A binder for ClpS, the ATP-dependent Clp protease adapter protein from Pelagibacterium, faced a mixed chemical problem. The site was largely helical and set acidic and basic side chains beside aromatic and aliphatic ones, so a partner had to cover nonpolar surface without stranding nearby charges. All structures and outcomes here were computed predictions, not laboratory measurements.

The target sequence was: MSDTSTKQRTQTKLKTARPKLHKVILINDDYTPREFVVKVLESVFRLAEPQAESIMMTAHQKGAAVIAVYTKEIAETKADEAIELSQQFGFPLMVTTEPEE

The starting binder, a nanobody, was: DVQLVESGGGLVQPGGSLRLSCAYSGSSVSNGILDWYRQAPGKERELVAGIGRRISTGADSTNYADSVKGRFTISRDSAKNTVYLQMNSLKPEDTAVYYCNAFAVVNGVLGSYWGQGTQVTVSS

This is the structural model for those sequences.
Amino acid sequence: MSDTSTKQRTQTKLKTARPKLHKVILINDDYTPREFVVKVLESVFRLAEPQAESIMMTAHQKGAAVIAVYTKEIAETKADEAIELSQQFGFPLMVTTEPEE
Amino acid sequence: DVQLVESGGGLVQPGGSLRLSCAYSGSSVSNGILDWYRQAPGKERELVAGIGRRISTGADSTNYADSVKGRFTISRDSAKNTVYLQMNSLKPEDTAVYYCNAFAVVNGVLGSYWGQGTQVTVSS
């Protein structure tokens, strides 16, 4: 990989943009229990418990935390799964996506 | 009160199969998340597989650790209040204590409930 050999793309016509990676972002709130947030991070995002606890604490302390980065479609699917699970349990957890760049 | 009891662990040769069972009590548990975790000696506990019910469709939603995808299958029989983990093509690195976890709202209170664990040993 090391990659620097693609610095100039042939672009005769606009063909396609490469898929961008997207961040999935955990948004802090005052109602969702911390243990539930950790469970979502483990179940939906497959994070190990210590990493999930760290991300939850970052969101608590800073208002938001990046959970993970995926292609757009996967990021949106994962965010939707997290939100649906939260609704199922009766919590207002918010998870959003945005382009990484 | 929620109780979970794992069974089905044992000693098996590499390439073999085992089926773990987790019998749970409590009617609210079926609406929660039911997971299998494992912990090998000297390692942190890790989520292996999970099953929940998707409210929008009523269908089960499953997830797996990358290390077990294609080899392990989680399923449940709600009529028997039991979750299963079918483990195929077992490897020595699957050796661990396997724990059943239920994560559910019970009587309006969120709780996490664990079984006692069952040992799986994969060795020649």
């Amino acid at each position: 990989m090391s990659d620097t050999s693609t610095k100039q793309r042939t672009q005769t016509k606009l063909k396609t943009a490469r898929p961008k990676l997207h961040k999935v972002i955990l948004i802090n709130d005052d109602y969702t229990p911390r243990e539930f947030v950790v469970k979502v991070l483990e179940s939906v995002f497959r994070l190990a418990e210590p990493q999930a606890e760290s991300i939850m604490m970052t969101a608590h302390q800073k208002g938001a935390a990046v959970i993970a980065v995926y292609t757009k479609e996967i990021a949106e699917t994962k965010a939707d799964e997290a939100i649906e699970l939260s609704q199922q349990f009766g919590f207002p957890l918010m998870v959003t996506t945005e382009p990484e760049e | 009160d929620v109780q979970l009891v794992e069974s089905g662990g044992g000693l098996v040769q590499p390439g073999g199969s085992l089926r773990l069972s987790c019998a749970y009590s409590g009617s609210s548990v079926s609406n929660g998340i039911l997971d299998w975790y494992r912990q090998a000696p000297g390692k942190e506990r890790e989520l292996v597989a999970g099953i929940g019910r998707r409210i929008s469709t009523g269908a089960d939603s499953t997830n797996y650790a990358d290390s077990v995808k294609g080899r392990f299958t989680i399923s449940r029989d709600s009529a028997k209040n039991t979750v299963y983990l079918q483990m195929n093509s077992l490897k020595p690195e699957d050796t661990a204590v396997y724990y059943c976890n239920a994560f559910a709202v019970v009587n309006g209170v969120l709780g996490s409930y664990w079984g006692q664990g069952t040992q799986v040993t994969v060795s020649s």

Numbering ran sequentially along each chain, not by an antibody scheme. Every substitution was in the binder, and each mutant was made from, and compared with, the current lead, the best design up to that point.

## Position 105

Val105→Ile, in CDR3, scored above the starting design and became the current lead. Valine had only grazed the target's Phe89, whereas isoleucine packed against it. The extra carbon probably improved nonpolar contact with the ring.

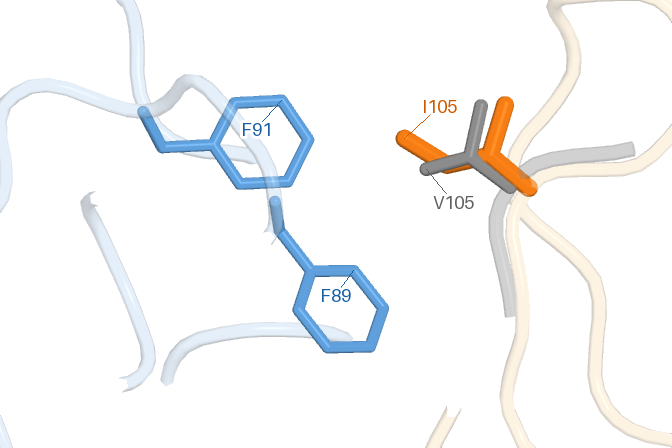
Val105→Ile beside Phe89 and Phe91, with the old side chain gray, the new one orange and target residues blue. Only one of the repeated predictions is pictured each time, with dashes for its possible hydrogen bonds; the text counts only contacts that most of the models share.

## Positions 53, 103 and 110

Together, Arg53→Asn in CDR2 and Phe103→Trp and Leu110→Arg in CDR3 ranked far lower, leaving no reliable pose. Arg53 had only brushed the target, but Phe103 and Leu110 had both lain against its Phe36 and Phe89. Extra bulk or charge there may have been disruptive, although no substitution could be blamed alone.

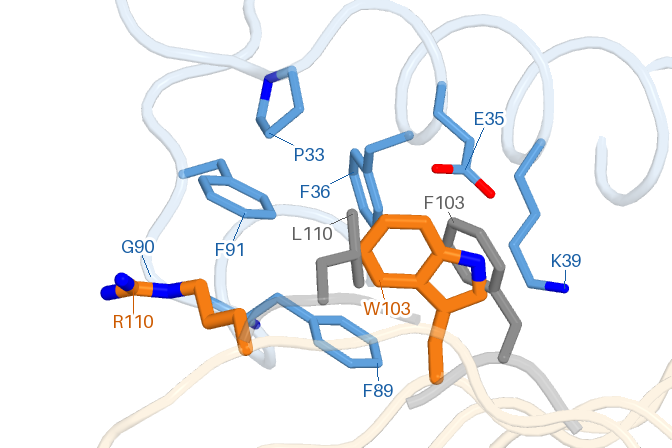
Leu110→Arg and Phe103→Trp near target residues including Phe36, Phe89 and Phe91.

## Positions 54, 55 and 110

The combination of Arg54→Asn and Ile55→Ser in CDR2 with Leu110→Ala was inferior by the score, and its placement was uncertain. Arg54 had skimmed the target's Glu84, Ile55 had rested on Gln88, and Leu110 had covered Pro33, Glu35 and three phenylalanines. Losing that broad cover was a plausible but unisolated cause.

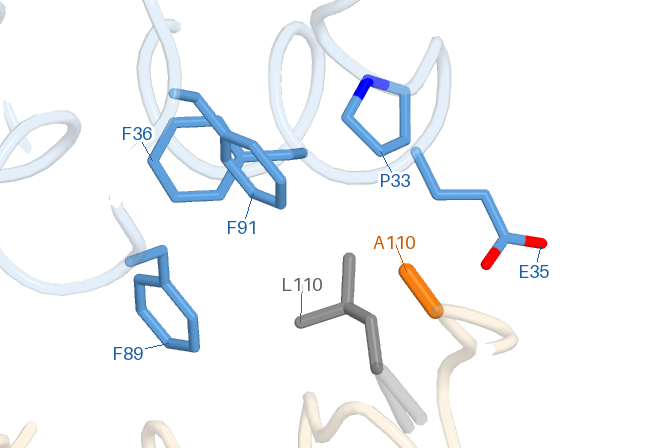
Leu110→Ala near the target's Pro33, Glu35, Phe36, Phe89 and Phe91.

## Position 32

Gly32→Asp, in CDR1, was predicted to be very harmful, and no dependable pose emerged. Glycine had made only glancing contact with the target's Phe89. A carboxylate may have been costly to strip of water so near that nonpolar ring.

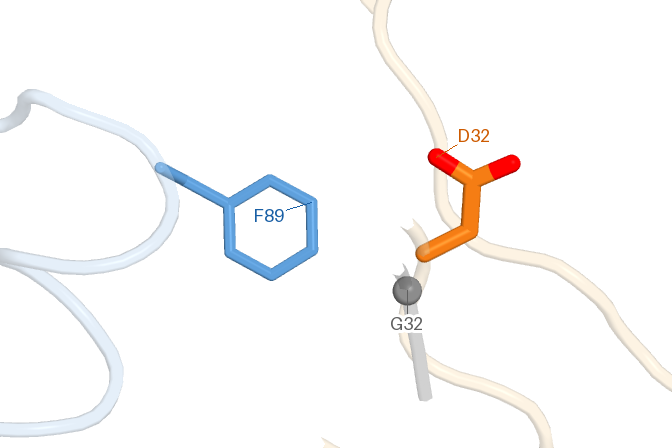
Gly32→Asp beside the target's Phe89.

## Position 52

With Gly52→Tyr, in CDR2, the mutant scored far above the current lead and replaced it. Glycine had made no consistent contact, while tyrosine packed on the target's Glu81 and Leu85 and hydrogen-bonded to Glu81. Binder residues Ile55, Ser61 and Asn63 also gained contacts, with Gln88, Glu81 and Arg46 respectively. The ring apparently filled vacant space and helped seat its neighbours.

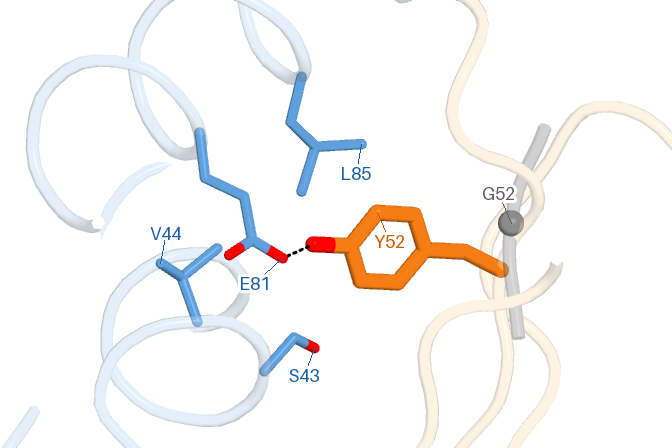
Gly52→Tyr among the target's Ser43, Val44, Glu81 and Leu85.

## Position 103

Phe103→Asp ranked lower. Phenylalanine had packed against the target's Glu35, Phe36, Lys39 and Phe89, but aspartate retained only Lys39. A short, charged side chain seemed a poor replacement for a ring lying among aromatic partners.

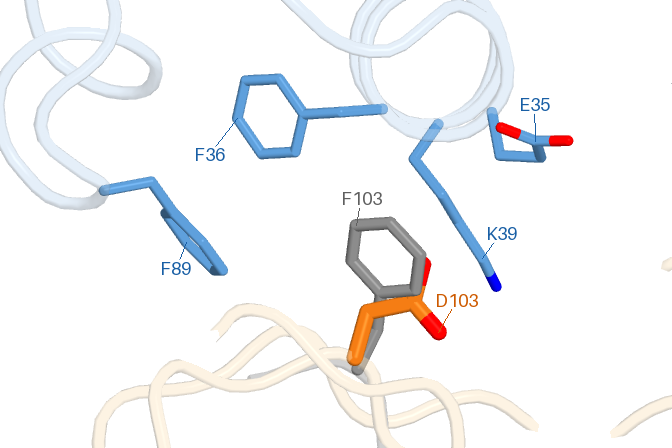
Phe103→Asp near the target's Glu35, Phe36, Lys39 and Phe89.

## Position 55

Ile55→Val was predicted to be harmless, but the lead was retained. Valine kept the packing and backbone hydrogen bond to the target's Gln88. The backbone bond to Glu84 disappeared, as did binder Asn63's contact with Arg46, suggesting that neither was essential.

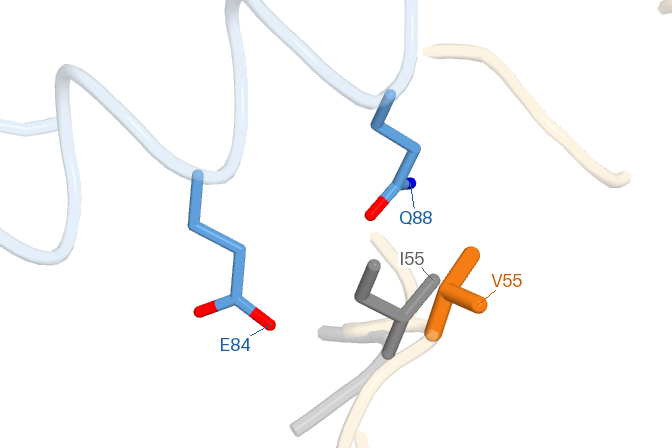
Ile55→Val beside the target's Glu84 and Gln88.

## Position 32 again

Gly32→Ala scored level with the current lead and was not adopted. Alanine made no lasting target contact, and binder Ile55 lost its backbone bond to Glu84. Since a methyl group was tolerated, aspartate's earlier penalty probably reflected its charge or greater size.

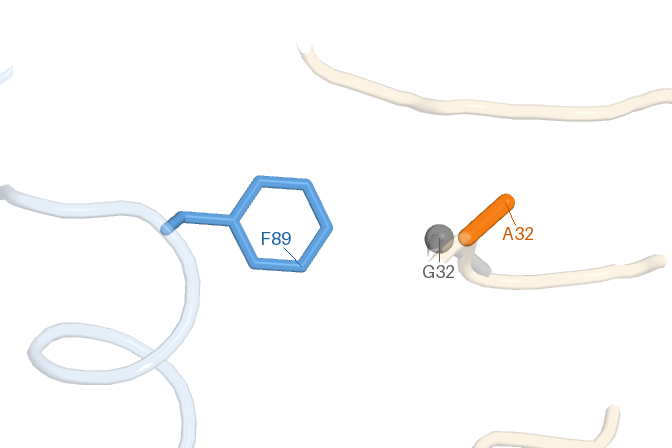
Gly32→Ala beside the target's Phe89.

## Positions 33, 101 and 103

A mutant carrying Ile33→Glu in CDR1 with Asn101→Asp and Phe103→Tyr in CDR3 was far inferior by the score and could not be placed with confidence. Ile33 had packed on the target's Lys39, Leu85 and Phe89, Phe103 had shared Lys39 and Phe89, and Asn101 had just reached Lys39. Added polarity may have spoiled this largely nonpolar junction, despite the nearby lysine, but the individual effects were unresolved.

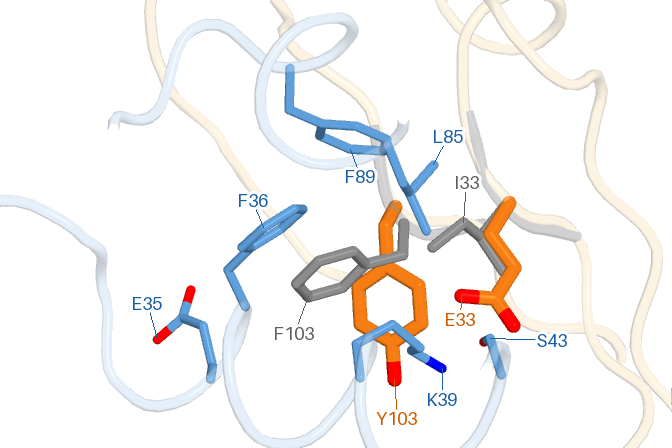
Phe103→Tyr and Ile33→Glu, laid onto the earlier design's pose, near target residues including Lys39, Leu85 and Phe89.

## Position 52 again

Tyr52→Phe ranked about the same, so tyrosine stayed. Removing the hydroxyl eliminated the hydrogen bond to the target's Glu81 but preserved packing on Glu81 and Leu85. The ring therefore appeared to supply most of tyrosine's benefit.

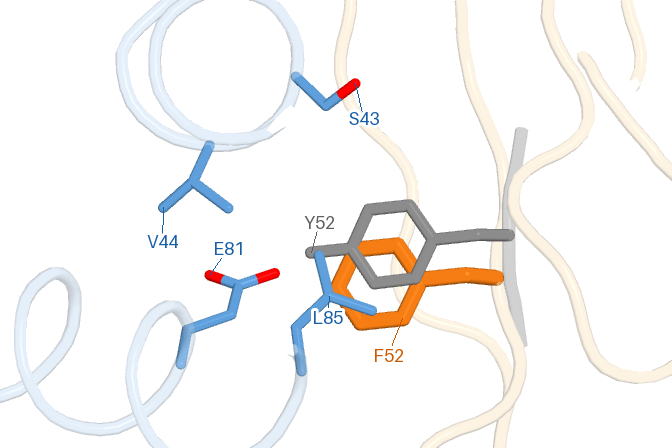
Tyr52→Phe among the target's Ser43, Val44, Glu81 and Leu85.

## Position 35

Asp35→Gln, in CDR1, was predicted to be harmful. Aspartate had formed a salt bridge with the target's Lys39. Neutral glutamine could not, and the binder adopted a different pose in which this residue merely grazed Gln87. The charge pair probably helped set the binder's orientation.

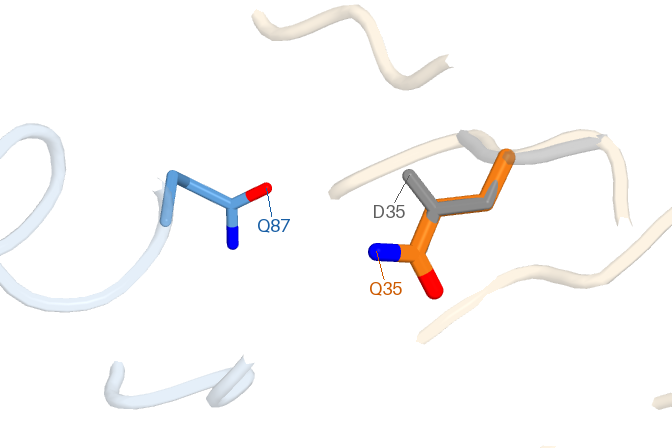
Asp35→Gln near the target's Gln87, with the old binder laid onto the new pose.

## Position 33

Ile33→Leu left the score essentially unchanged and was not carried forward. Both isomers packed on the target's Lys39, Leu85 and Phe89, so nonpolar bulk seemed more important than branching. Binder residues Ile55 and Ser56 lost backbone bonds to Glu84, and Asn63 left Arg46, without evident cost.

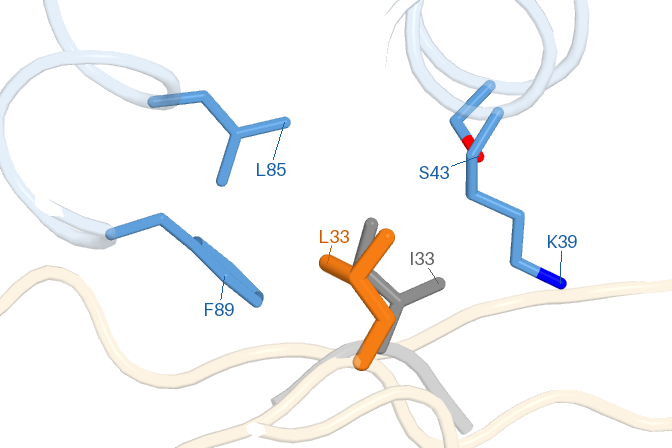
Ile33→Leu among the target's Lys39, Ser43, Leu85 and Phe89.

## Positions 54, 56 and 103

Arg54→Tyr and Ser56→Asn in CDR2, combined with Phe103→Leu, scored far below the current lead. Tyrosine packed on the target's Glu84 but gave up arginine's salt bridge to it, asparagine lost serine's hydrogen bonds to the same glutamate, and leucine no longer reached Phe89. A new hydrogen bond from binder Ser112 to Glu35 did not compensate. Polar and nonpolar contacts had suffered together, so the cause could not be apportioned.

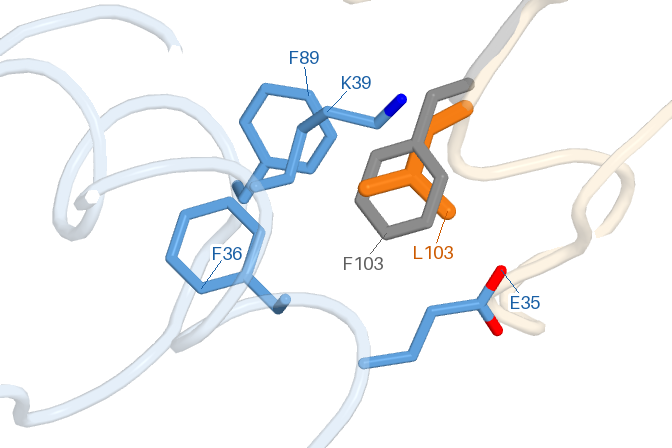
Phe103→Leu near the target's Glu35, Phe36, Lys39 and Phe89.

## Positions 55, 105 and 112

The mutant with Ile55→Ser in CDR2 and Ile105→Val and Ser112→His in CDR3 was superior by the score and became the current lead. Ser55 traded isoleucine's Gln88 contacts and backbone bond to Glu84 for packing and a side-chain hydrogen bond on the target's Glu84. The restored Val105 touched Phe89 and Phe91, as isoleucine by then did. His112 hydrogen-bonded to Glu35, where serine had held no stable contact.

Elsewhere, binder Tyr52 reached Val44 and Arg54 added a salt bridge to Glu81, while Ser61 lost its bond to Glu81 and Leu110 left Glu35. Better pairing with the glutamates may have explained the gain, but no single substitution could be credited.

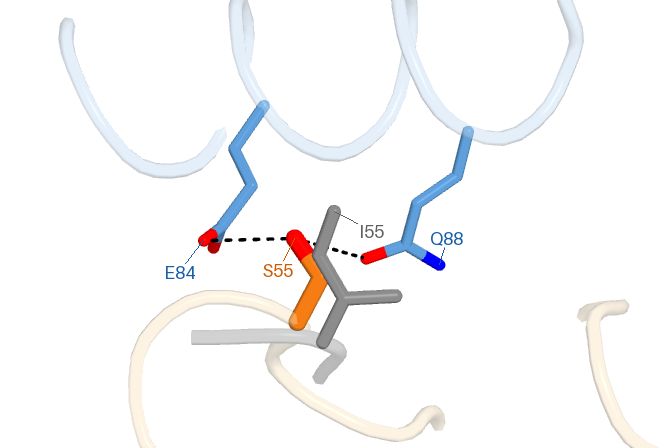
Ile55→Ser beside the target's Glu84 and Gln88.

## Position 56

Ser56→Thr was predicted to be harmless and was not kept. Threonine preserved both the backbone and side-chain hydrogen bonds to the target's Glu84. It also packed on that residue, but the shared hydroxyl appeared to matter more than the added methyl.

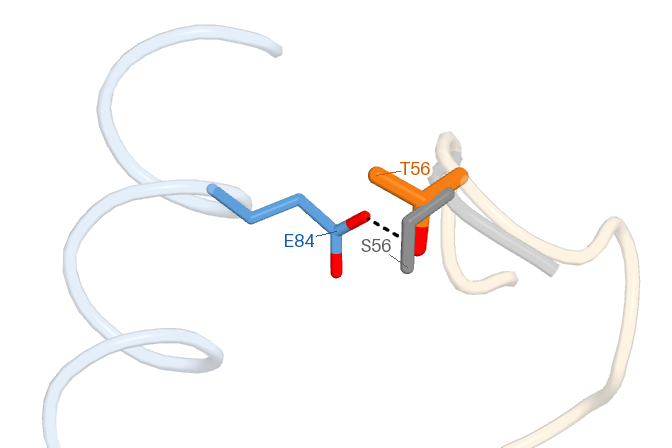
Ser56→Thr beside the target's Glu84.

## Position 110

Leu110→Asn ranked far lower. Leucine had packed on the target's Pro33, Phe36, Phe89 and Phe91, whereas asparagine kept only Phe91. Although similar in shape, the polar amide probably suited this hydrophobic patch poorly, and new packing of binder His112 on Glu35 did not offset the loss.

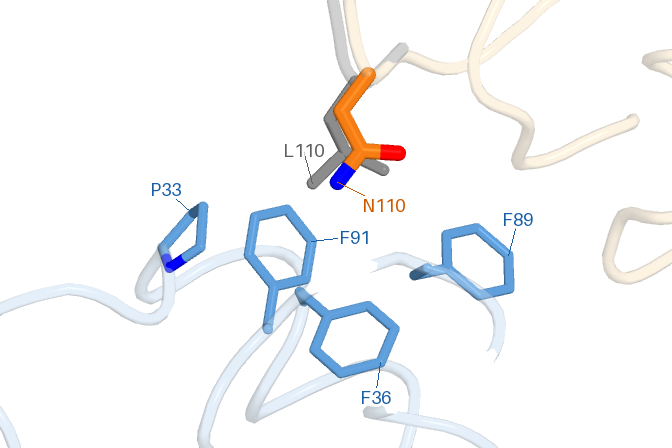
Leu110→Asn among the target's Pro33, Phe36, Phe89 and Phe91.

## Position 110 again

Leu110→Phe scored below the current lead. The ring retained the target's Pro33 and Phe91 but missed Phe36 and Phe89, and binder Val105 lost contact with Phe91. Hydrophobicity alone thus seemed insufficient, with leucine's smaller, branched shape fitting better.

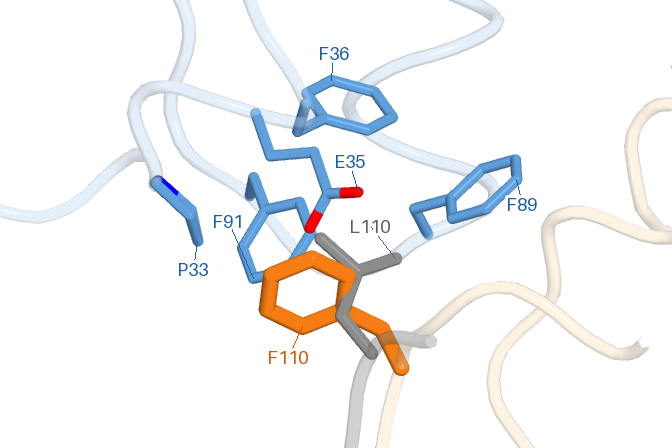
Leu110→Phe near the target's Pro33, Glu35, Phe36, Phe89 and Phe91.

## Position 103 again

Phe103→Arg was predicted to be very harmful. The binder moved to another pose, where arginine packed on the target's Pro92 and hydrogen-bonded to its backbone, abandoning all of phenylalanine's partners. Taken with the aspartate mutant, this suggested that neither charge could replace the ring.

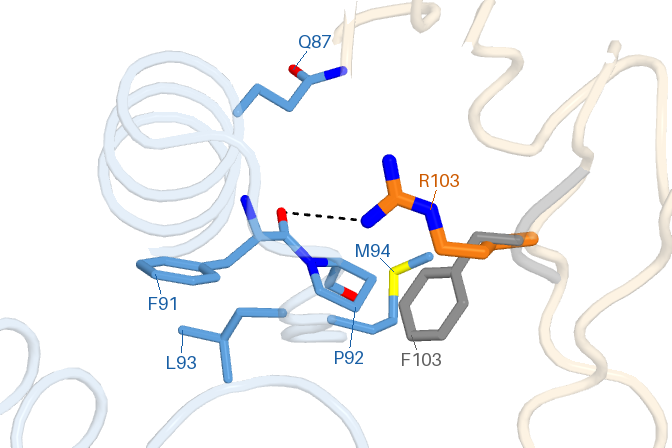
Phe103→Arg near target residues including Phe91 and Pro92, with the old binder laid onto the new pose.

## Position 55 again

Ser55→Asn ranked about equal to the current lead, which was retained. Asparagine exchanged serine's side-chain contacts with the target's Glu84 for backbone bonds to Glu84 and Gln88 and packing on Gln88. Binder Asn63 gained a hydrogen bond to Ser43's backbone, but Tyr52 lost its packing on Ser43, and Lys69 approached the like-charged Arg46. These shifts may have cancelled out.

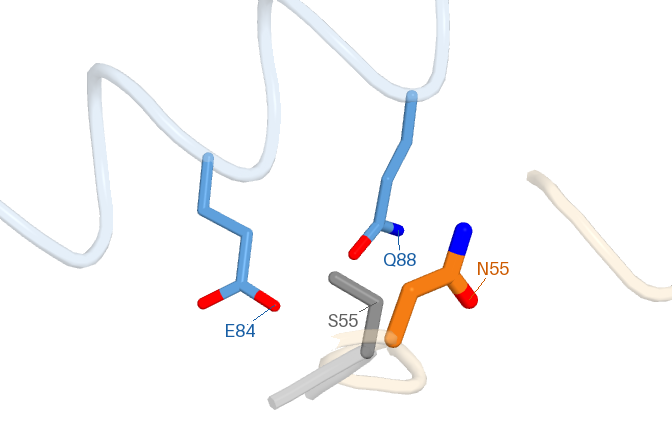
Ser55→Asn beside the target's Glu84 and Gln88.

## What the target wanted

The best design overall carried Gly52→Tyr, Ile55→Ser and Ser112→His, with position 105 back at valine. It ranked far higher than the start, and its interface was predicted with confidence.

Its sequence was: DVQLVESGGGLVQPGGSLRLSCAYSGSSVSNGILDWYRQAPGKERELVAGIYRRSSTGADSTNYADSVKGRFTISRDSAKNTVYLQMNSLKPEDTAVYYCNAFAVVNGVLGHYWGQGTQVTVSS

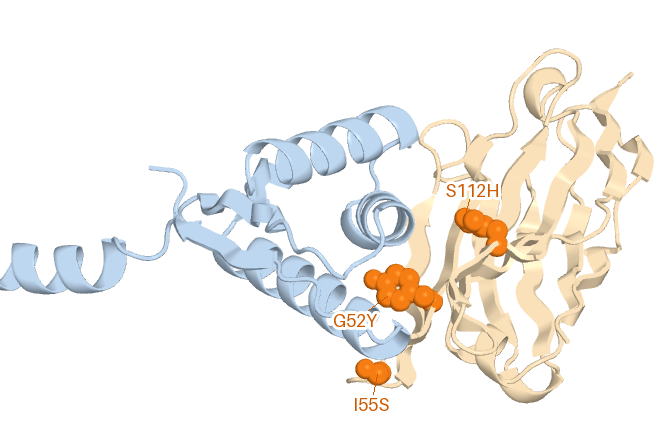
The final complex, with the target pale blue, the binder pale orange and side chains that differ from the start as orange spheres.

The predictions favored a nonpolar centre with well-matched polar partners around it. In the binder, Phe103 and Leu110 covered the target's Phe36 and Phe89, with Leu110 also reaching Pro33 and Phe91. Isoleucine or leucine at 33 and valine or isoleucine at 105 completed that cover. An aromatic ring at 52, against the target's Leu85, gave the largest predicted gain, and its hydroxyl was optional.

Among polar contacts, the predictions favored binder Asp35 opposite the target's Lys39. The best design also set Arg54 against Glu81 and Glu84, a small hydroxyl side chain at 56 against Glu84, and His112 against Glu35, although their separate contributions were not established. Position 55 tolerated both polar and aliphatic residues. The changes to avoid, according to the predictions, were a charge at 103, a polar amide or bulky ring at 110, aspartate at 32, and loss of the acid at 35.